# Mutations of an antibody Fv against an amine oxidase domain-containing protein

The target was an amine oxidase domain-containing protein: MWERIDYKGFEIWVLPILAYGPPTPDTPYHYNGYVCRPGADLRHAGQRTQFYELGNVFDTEAKALDAAYHAGRDLVDKLIEKG

The starting Fv (heavy chain H:, light chain L:, target residues unprefixed, each chain numbered sequentially): VH: EVQLVESGGGLVQPGGSLRLSCAASGFTISGFPMNWVRQAPGKGLEWVGEIMNMGGSPTTHYAESVKGRFTISRDDSKNSLYLQMNSLKTEDTAVYYCARSFYDYRDPPAFFFGLDPWGQGTTVTVSS VL: DIVMTQTPLSLSVTPGQPASISCKSSQSLVDNNGNTYLNWVLQKPGQSPQRLIYEASKRYSGVPDRFSGSGSGTDFTLKISRVEAEDVGVYYCMQTYDLITFGQGTKLEIK

Backbone model:
Amino acid sequence: MWERIDYKGFEIWVLPILAYGPPTPDTPYHYNGYVCRPGADLRHAGQRTQFYELGNVFDTEAKALDAAYHAGRDLVDKLIEKG
Amino acid sequence: EVQLVESGGGLVQPGGSLRLSCAASGFTISGFPMNWVRQAPGKGLEWVGEIMNMGGSPTTHYAESVKGRFTISRDDSKNSLYLQMNSLKTEDTAVYYCARSFYDYRDPPAFFFGLDPWGQGTTVTVSS
Amino acid sequence: DIVMTQTPLSLSVTPGQPASISCKSSQSLVDNNGNTYLNWVLQKPGQSPQRLIYEASKRYSGVPDRFSGSGSGTDFTLKISRVEAEDVGVYYCMQTYDLITFGQGTKLEIK
């Protein structure tokens, strides 16, 4: 399920994703993430910035979410520096 | 094996109602944006709408031609997608497909980049 | 709404010859990451639509390499380097940048 945190006036949305299918209890996770302003509609590509990690997998959903939140905060920090 | 199978099509009079179903297998429907697409006889493809789950509540979007008349829903316990069609018009006559937002387990950035898989379709005929 | 315009709407090709289909969008399909939300879909006679190309130029698994997509921004092209009998059908471009809209379709026939 998608989860959200707020950080420095942005919303960070993260989704842990099973890395391959059909899933087993041992199937590791990837994540997908979006950074947006409050009130944005994530469906519209111009209202969000996607982030993800290619080639890395995580043992648990919790580890994937933690990695995703760190990546999302880093992206917000970069966006603020640009602007 | 990832599959989508539509059902519930049939003949209905103008002003009537019909509910289409789409049964998913090989993946959990709640984790993906899901779509309905239709094709009138001899015509091109027309997107009908989508449902996606952001947080705890589903979010839906509809084509202008069906807004207010059609409702997309899903039942996660049955791994199924639905299209409730009300106030049907003859121009709603079409083959209706369900389709999942593309996802490659090895490349998660593919969300919203396409539609895969597509179902086989179910035919709705609105005729007096 | 983003309008997708395809040309030509019909194409008749001798087997073994190339084919080219153009698709133009009413606005840019490129996001803040540089990803392009342009897709190509094939519908063979009597069949449901099937995936062909995503992100303007990436082939789905199992799609022959004679299919290639190109373009960016608003102007896109699908090319078939050597048309085969199995390529007959209707080709649609599809944007997923802002909801979903399809081009009118291009019917490919063998002559």

All structures and binding effects here were computed and would need confirming by experiment.

Mutant 1. According to the prediction, H:M52Q with H:P109Q made the binder far worse at holding the target. H:M52 in CDR-H2 had rested against R43, and H:P109 in CDR-H3 against Y52 and L54. No reliable complex emerged, perhaps because polar amides suited these packing sites poorly, and the starting design remained the current lead.

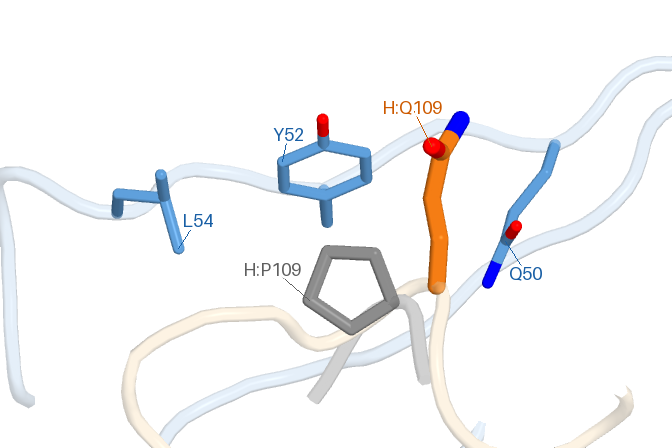
H:P109Q beside Q50, Y52 and L54, with the old side chain gray, the new one orange and target residues blue. Throughout, dashed lines are the polar contacts of just the one model drawn; a bond that most other predictions lack is treated as absent in the text.

Mutant 2. After H:E50T, H:Y103R and H:D107Q, predicted binding was far worse than that of the current lead. H:E50 had formed a salt bridge with R43 and H:Y103 had touched I17, while H:D107 had no steady partner. The mutant could not be placed with confidence; losing the charge pair was one plausible cause.

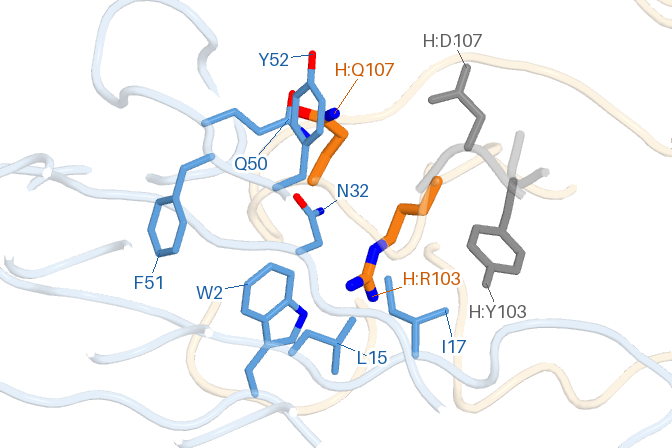
H:Y103R and H:D107Q laid onto the earlier pose, near L15, I17, N32 and Y52.

Mutant 3. With H:F111R, L:D31S and L:Y37R, the modelled hold on the target loosened greatly, leaving no dependable pose. H:F111 had lain against L15 and I17, while L:D31 and L:Y37 had engaged R48 through a salt bridge and a hydrogen bond. Removing an acid and adding two arginines probably suited a surface bearing R43 and R48 poorly.

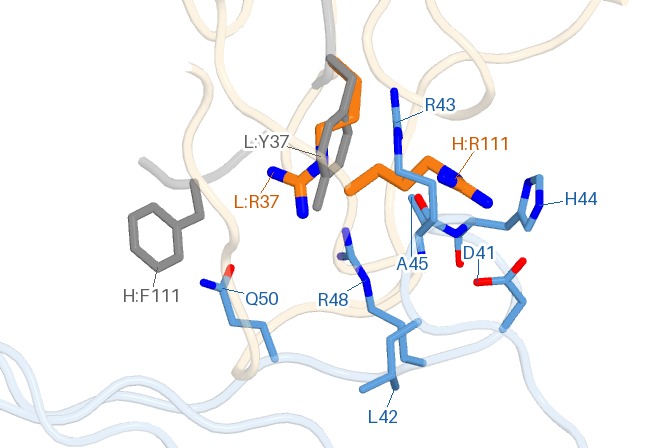
H:F111R and L:Y37R laid onto the earlier pose, near R43, A45 and R48.

Mutant 4. The L:Y97F mutant was predicted to bind more tightly than the current lead, and replaced it. Without its hydroxyl, this CDR-L3 residue lost a hydrogen bond to the G46 backbone, but it kept its backbone bond with A45 and extended its packing to H44. Elsewhere H:P108 gained Y52, although H:H61 lost its bond to D41. The added packing may have outweighed the losses.

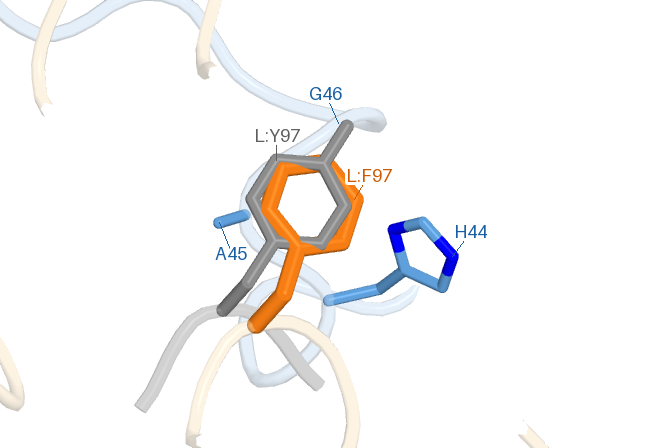
L:Y97F beside H44, A45 and G46.

Mutant 5. H:N53K with H:Y105P appeared detrimental to predicted binding. H:N53 had lacked a steady contact in the current lead, whereas lysine reached M1; H:Y105 had grazed I17 and N32, whereas proline met A19. These gains did not explain the decline, which may have reflected L:N32 losing its bond to the R48 backbone and L:F97 leaving H44.

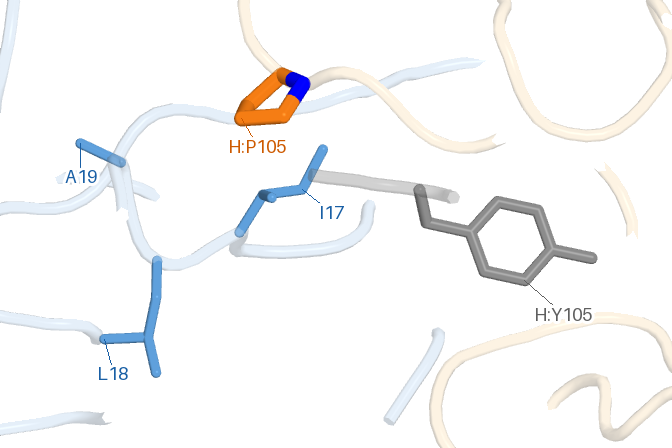
H:Y105P near I17, L18 and A19, with the old binder laid onto the new pose.

Mutant 6. By the calculation, H:M52D with L:N32Q made the binder much worse at holding the target. H:M52 had contacted R43, and L:N32 in CDR-L1 had hydrogen-bonded to T49 and the R48 backbone. An acid near arginine might seem attractive, but aspartate lacks methionine's reach and nonpolar surface. Without a credible structure, that explanation stayed tentative.

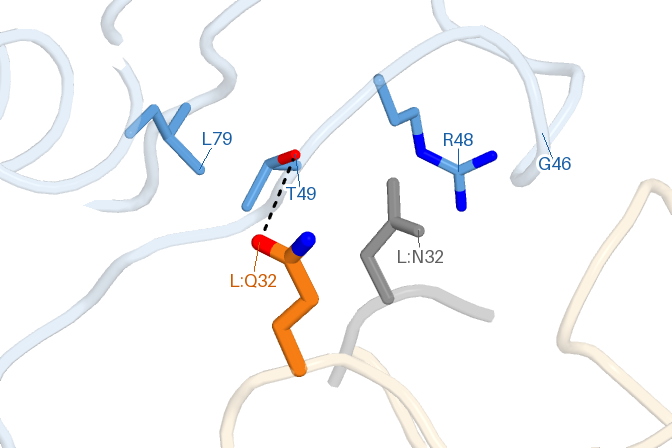
L:N32Q beside G46, R48, T49 and L79.

Mutant 7. Computed binding after H:Y105N, L:F97M and L:L99N fell far below that of the current lead, with no settled pose. H:Y105 had made only marginal contact, but L:F97 had covered H44, A45 and G46, and the L:L99 backbone had bonded to R43. Disturbing the fit of CDR-L3 against this target loop may have been costly.

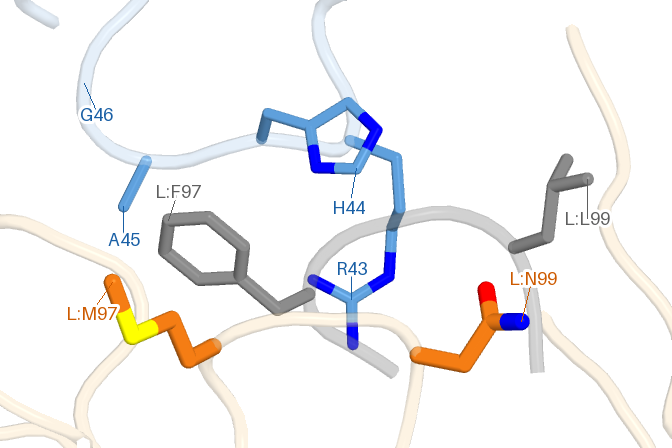
L:F97M and L:L99N beside R43, H44, A45 and G46.

Mutant 8. With L:N32Q alone, the predicted hold loosened. The longer amide kept a hydrogen bond to T49 but no longer packed against it, and bonded to the backbone of G46 instead of R48. Asparagine's shorter reach apparently fitted better. The larger loss in mutant 6 suggested that H:M52D had added harm of its own.

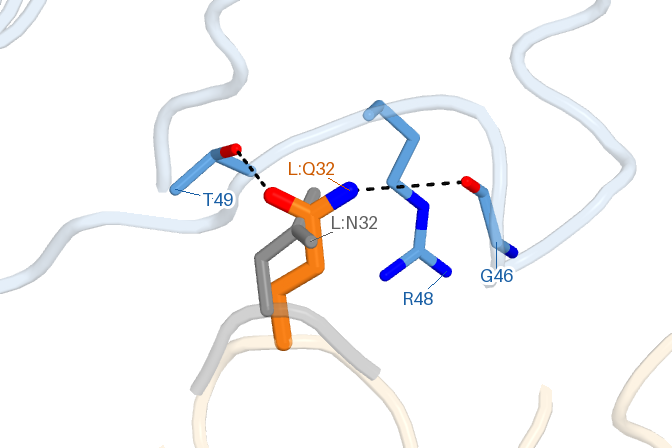
L:N32Q beside G46, R48 and T49.

Mutant 9. The mutant bearing H:Y103N, H:F111R and L:F97M was computed to bind far less tightly than the current lead. H:Y103 had no steady contact at this stage, while H:F111 had touched Y34 and L:F97 the stretch from H44 to G46. The new geometry was uncertain, but removing those two contacting rings was a likely cost.

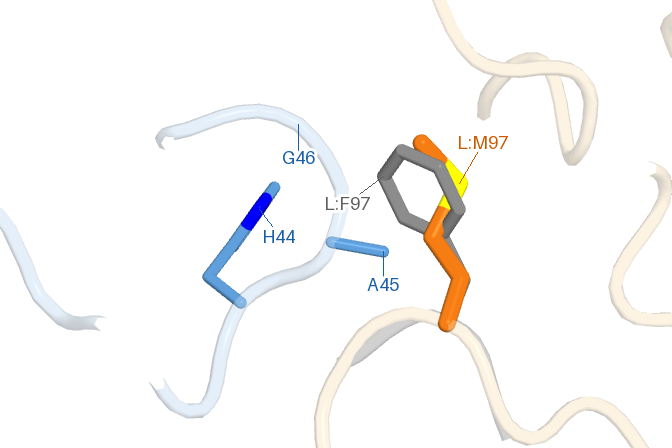
L:F97M laid onto the earlier pose, beside H44, A45 and G46.

Mutant 10. H:G56P, H:F112Y and L:D31E together appeared severely detrimental to modelled binding. H:G56 had brushed W2, H:F112 had lacked a steady partner in the current lead, and L:D31 had rested on A45. These modest contacts did not explain why no convincing complex was found.

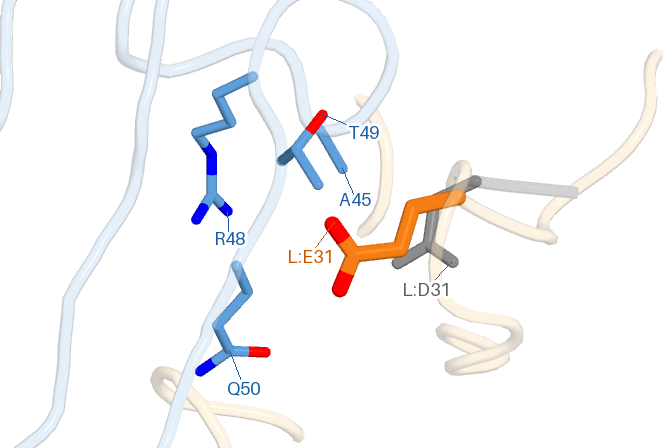
L:D31E beside A45, R48, T49 and Q50.

Mutant 11. According to the prediction, H:Y105P, L:N35R and the reversion L:F97Y made the binder better at holding the target, and all three were carried forward. H:P105 exchanged glancing contacts with I17 and N32 for packing against A19. L:R35 hydrogen-bonded to Q50, which the shorter asparagine had scarcely reached, and L:Y97 recovered its bond to the G46 backbone. The pose shifted, with H:F111 gaining W2 and H:H61 regaining D41. No mutation could be credited alone: H:P105 had featured in a weaker mutant, and L:Y97 had earlier trailed phenylalanine, so context probably mattered.

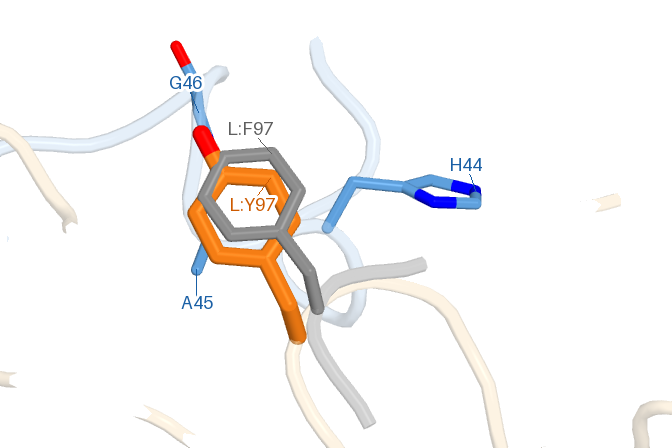
L:F97Y beside H44, A45 and G46.

Mutant 12. After H:P109V and L:Y97L, expected binding was much worse than that of the current lead. H:P109 had nestled among I17, N32 and Y52, its backbone bonded to Q50, and L:Y97 had held A45 and G46. No trustworthy pose remained, suggesting that hydrophobic bulk could not replace the shape of one or both rings.

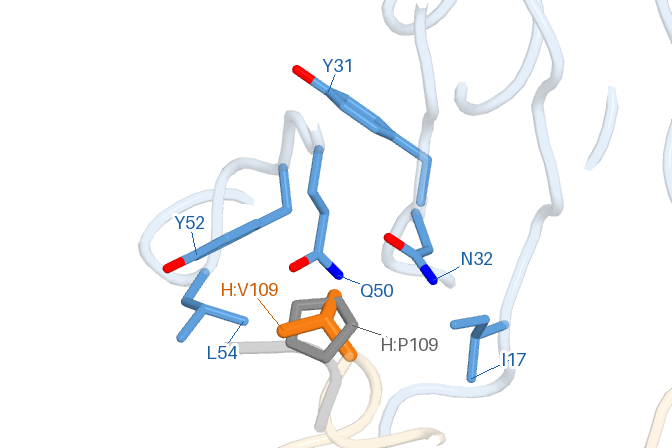
H:P109V among I17, N32, Q50 and Y52.

Mutant 13. With H:Y103F, L:Y37F and L:D98F, the computed hold was essentially unchanged, and the current lead was kept. H:F103 still touched I17, and L:F37 kept A45 but lost the hydrogen bond to R48. L:F98 gave up a bond to H44 while packing against both R43 and H44. Either these polar groups mattered little, or new packing offset their loss.

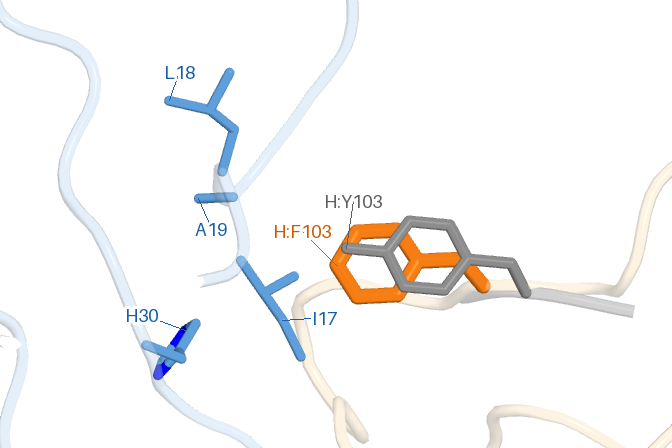
H:Y103F beside I17, L18, A19 and H30.

Mutant 14. The mutant combining H:M52E, H:Y103F and H:F112Y was predicted to bind far less tightly than the current lead. H:E52 lost methionine's faint contact with R43, H:F103 kept I17, and H:Y112 retained R43 but lost R48. The bond from H:H61 to D41 also disappeared. Since H:Y103F had been tolerated in mutant 13, the new acid or the added hydroxyl seemed the likelier cause.

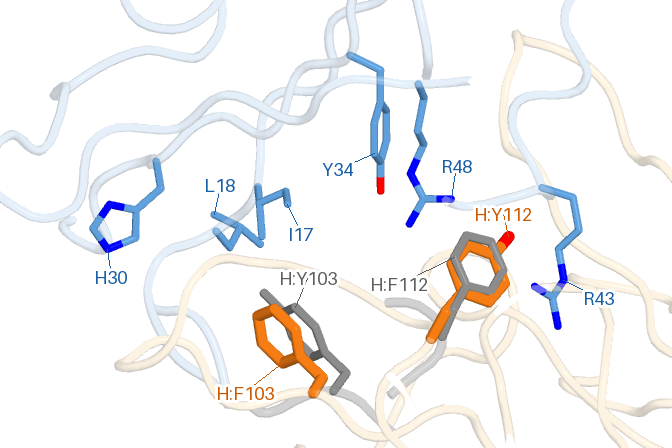
H:Y103F and H:F112Y near I17, Y34, R43 and R48.

Mutant 15. L:D98S with L:L99D appeared beneficial to predicted binding, and this mutant became the current lead. L:S98 still lay against H44, though without aspartate's hydrogen bond, and took over the backbone bond to R43 from L:L99. L:D99 only skimmed R43 and H44. Moving the acid along CDR-L3 may have eased the loop's fit, but the contacts did not clearly explain the gain.

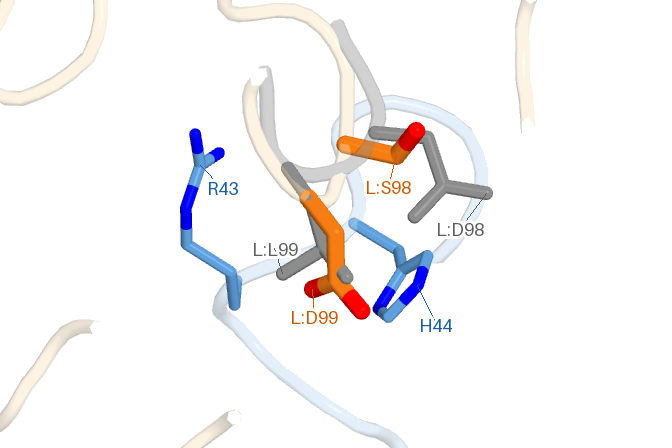
L:D98S and L:L99D beside R43 and H44.

Mutant 16. In the model, H:P109A with L:S98N made the binder worse at holding the target. H:A109 kept the backbone bond to Q50 but touched Y52 instead of N32, and the backbone bond to R43 passed from L:S98 to L:D99. H:P108 lost Y52 and L:R35 its bond to Q50, suggesting a less favorable arrangement across several loops.

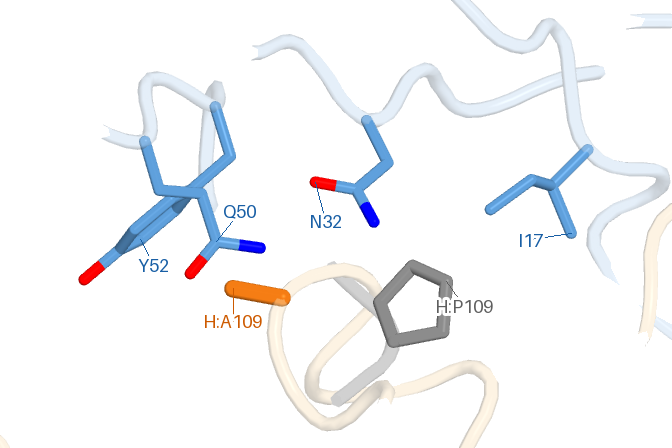
H:P109A among I17, N32, Q50 and Y52.

Mutant 17. Modelled binding after H:N53A and H:P109S was far worse than that of the current lead. H:A53 grazed W2 just as asparagine had. H:S109 kept the backbone bond to Q50 and traded N32 for Y52, while the pose shifted, H:P108 lost Y52 and L:S98 lost its bond to R43. Proline's rigidity had perhaps helped to position CDR-H3.

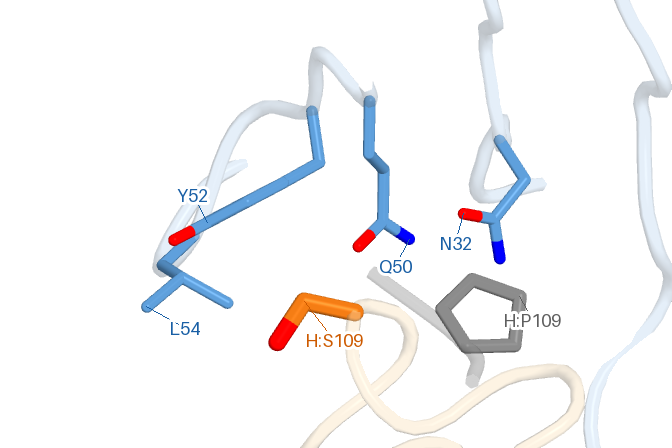
H:P109S near N32, Q50, Y52 and L54, with the old binder laid onto the new pose.

Mutant 18. H:F111R with H:F112Q appeared strongly detrimental to computed binding, and gave no well-defined complex. H:F111 had lain against W2, L15 and N32, and H:F112 against Y34, R43 and R48. Flexible polar side chains were probably poor substitutes for flat rings on these aromatic, aliphatic and arginine surfaces.

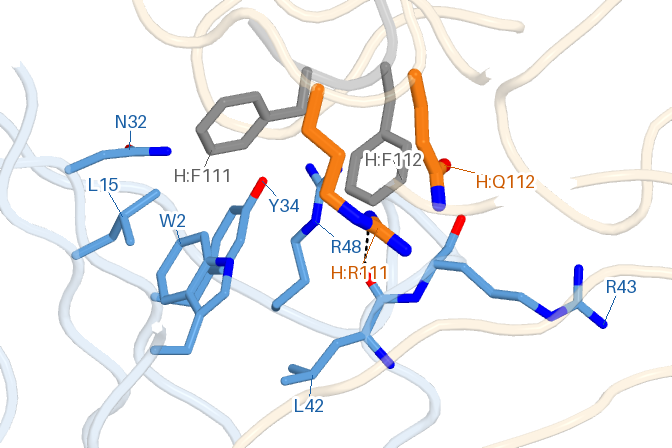
H:F111R and H:F112Q among W2, L15, N32, Y34, R43 and R48.

The best design was mutant 15, predicted to bind far better than the starting Fv and differing from it by H:Y105P, L:N35R, L:D98S and L:L99D: VH: EVQLVESGGGLVQPGGSLRLSCAASGFTISGFPMNWVRQAPGKGLEWVGEIMNMGGSPTTHYAESVKGRFTISRDDSKNSLYLQMNSLKTEDTAVYYCARSFYDPRDPPAFFFGLDPWGQGTTVTVSS VL: DIVMTQTPLSLSVTPGQPASISCKSSQSLVDNNGRTYLNWVLQKPGQSPQRLIYEASKRYSGVPDRFSGSGSGTDFTLKISRVEAEDVGVYYCMQTYSDITFGQGTKLEIK

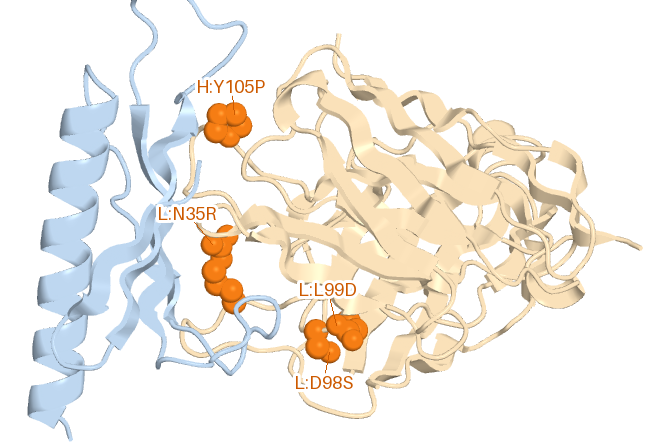
The final complex, with the target pale blue, the binder pale orange and side chains that differ from the start as orange spheres.

The predictions favored nonpolar rings in CDR-H3: H:P108 against Y52 and L54, H:P109 against N32, H:F111 against W2 and L15, and H:F112 against Y34, R43 and R48. H:M54 added packing on W2, W13 and L42. Along the target's stretch from D41 to Q50, the favored design offered well-placed polar partners: H:H61 for D41, an acid at H:E50 for R43, a short amide at L:N32 for the R48 backbone, and L:N33 and L:R35 for Q50. CDR-L3 fared best with an aromatic ring at L:97, followed by serine and aspartate.

The predictions disfavored lengthening L:N32, replacing H:P109, putting an amide or acid at H:M52, and adding polarity or charge at H:F111 or H:F112. Only the first of these warnings came from an isolated mutation; the others were inferred from repeated losses in combined mutants.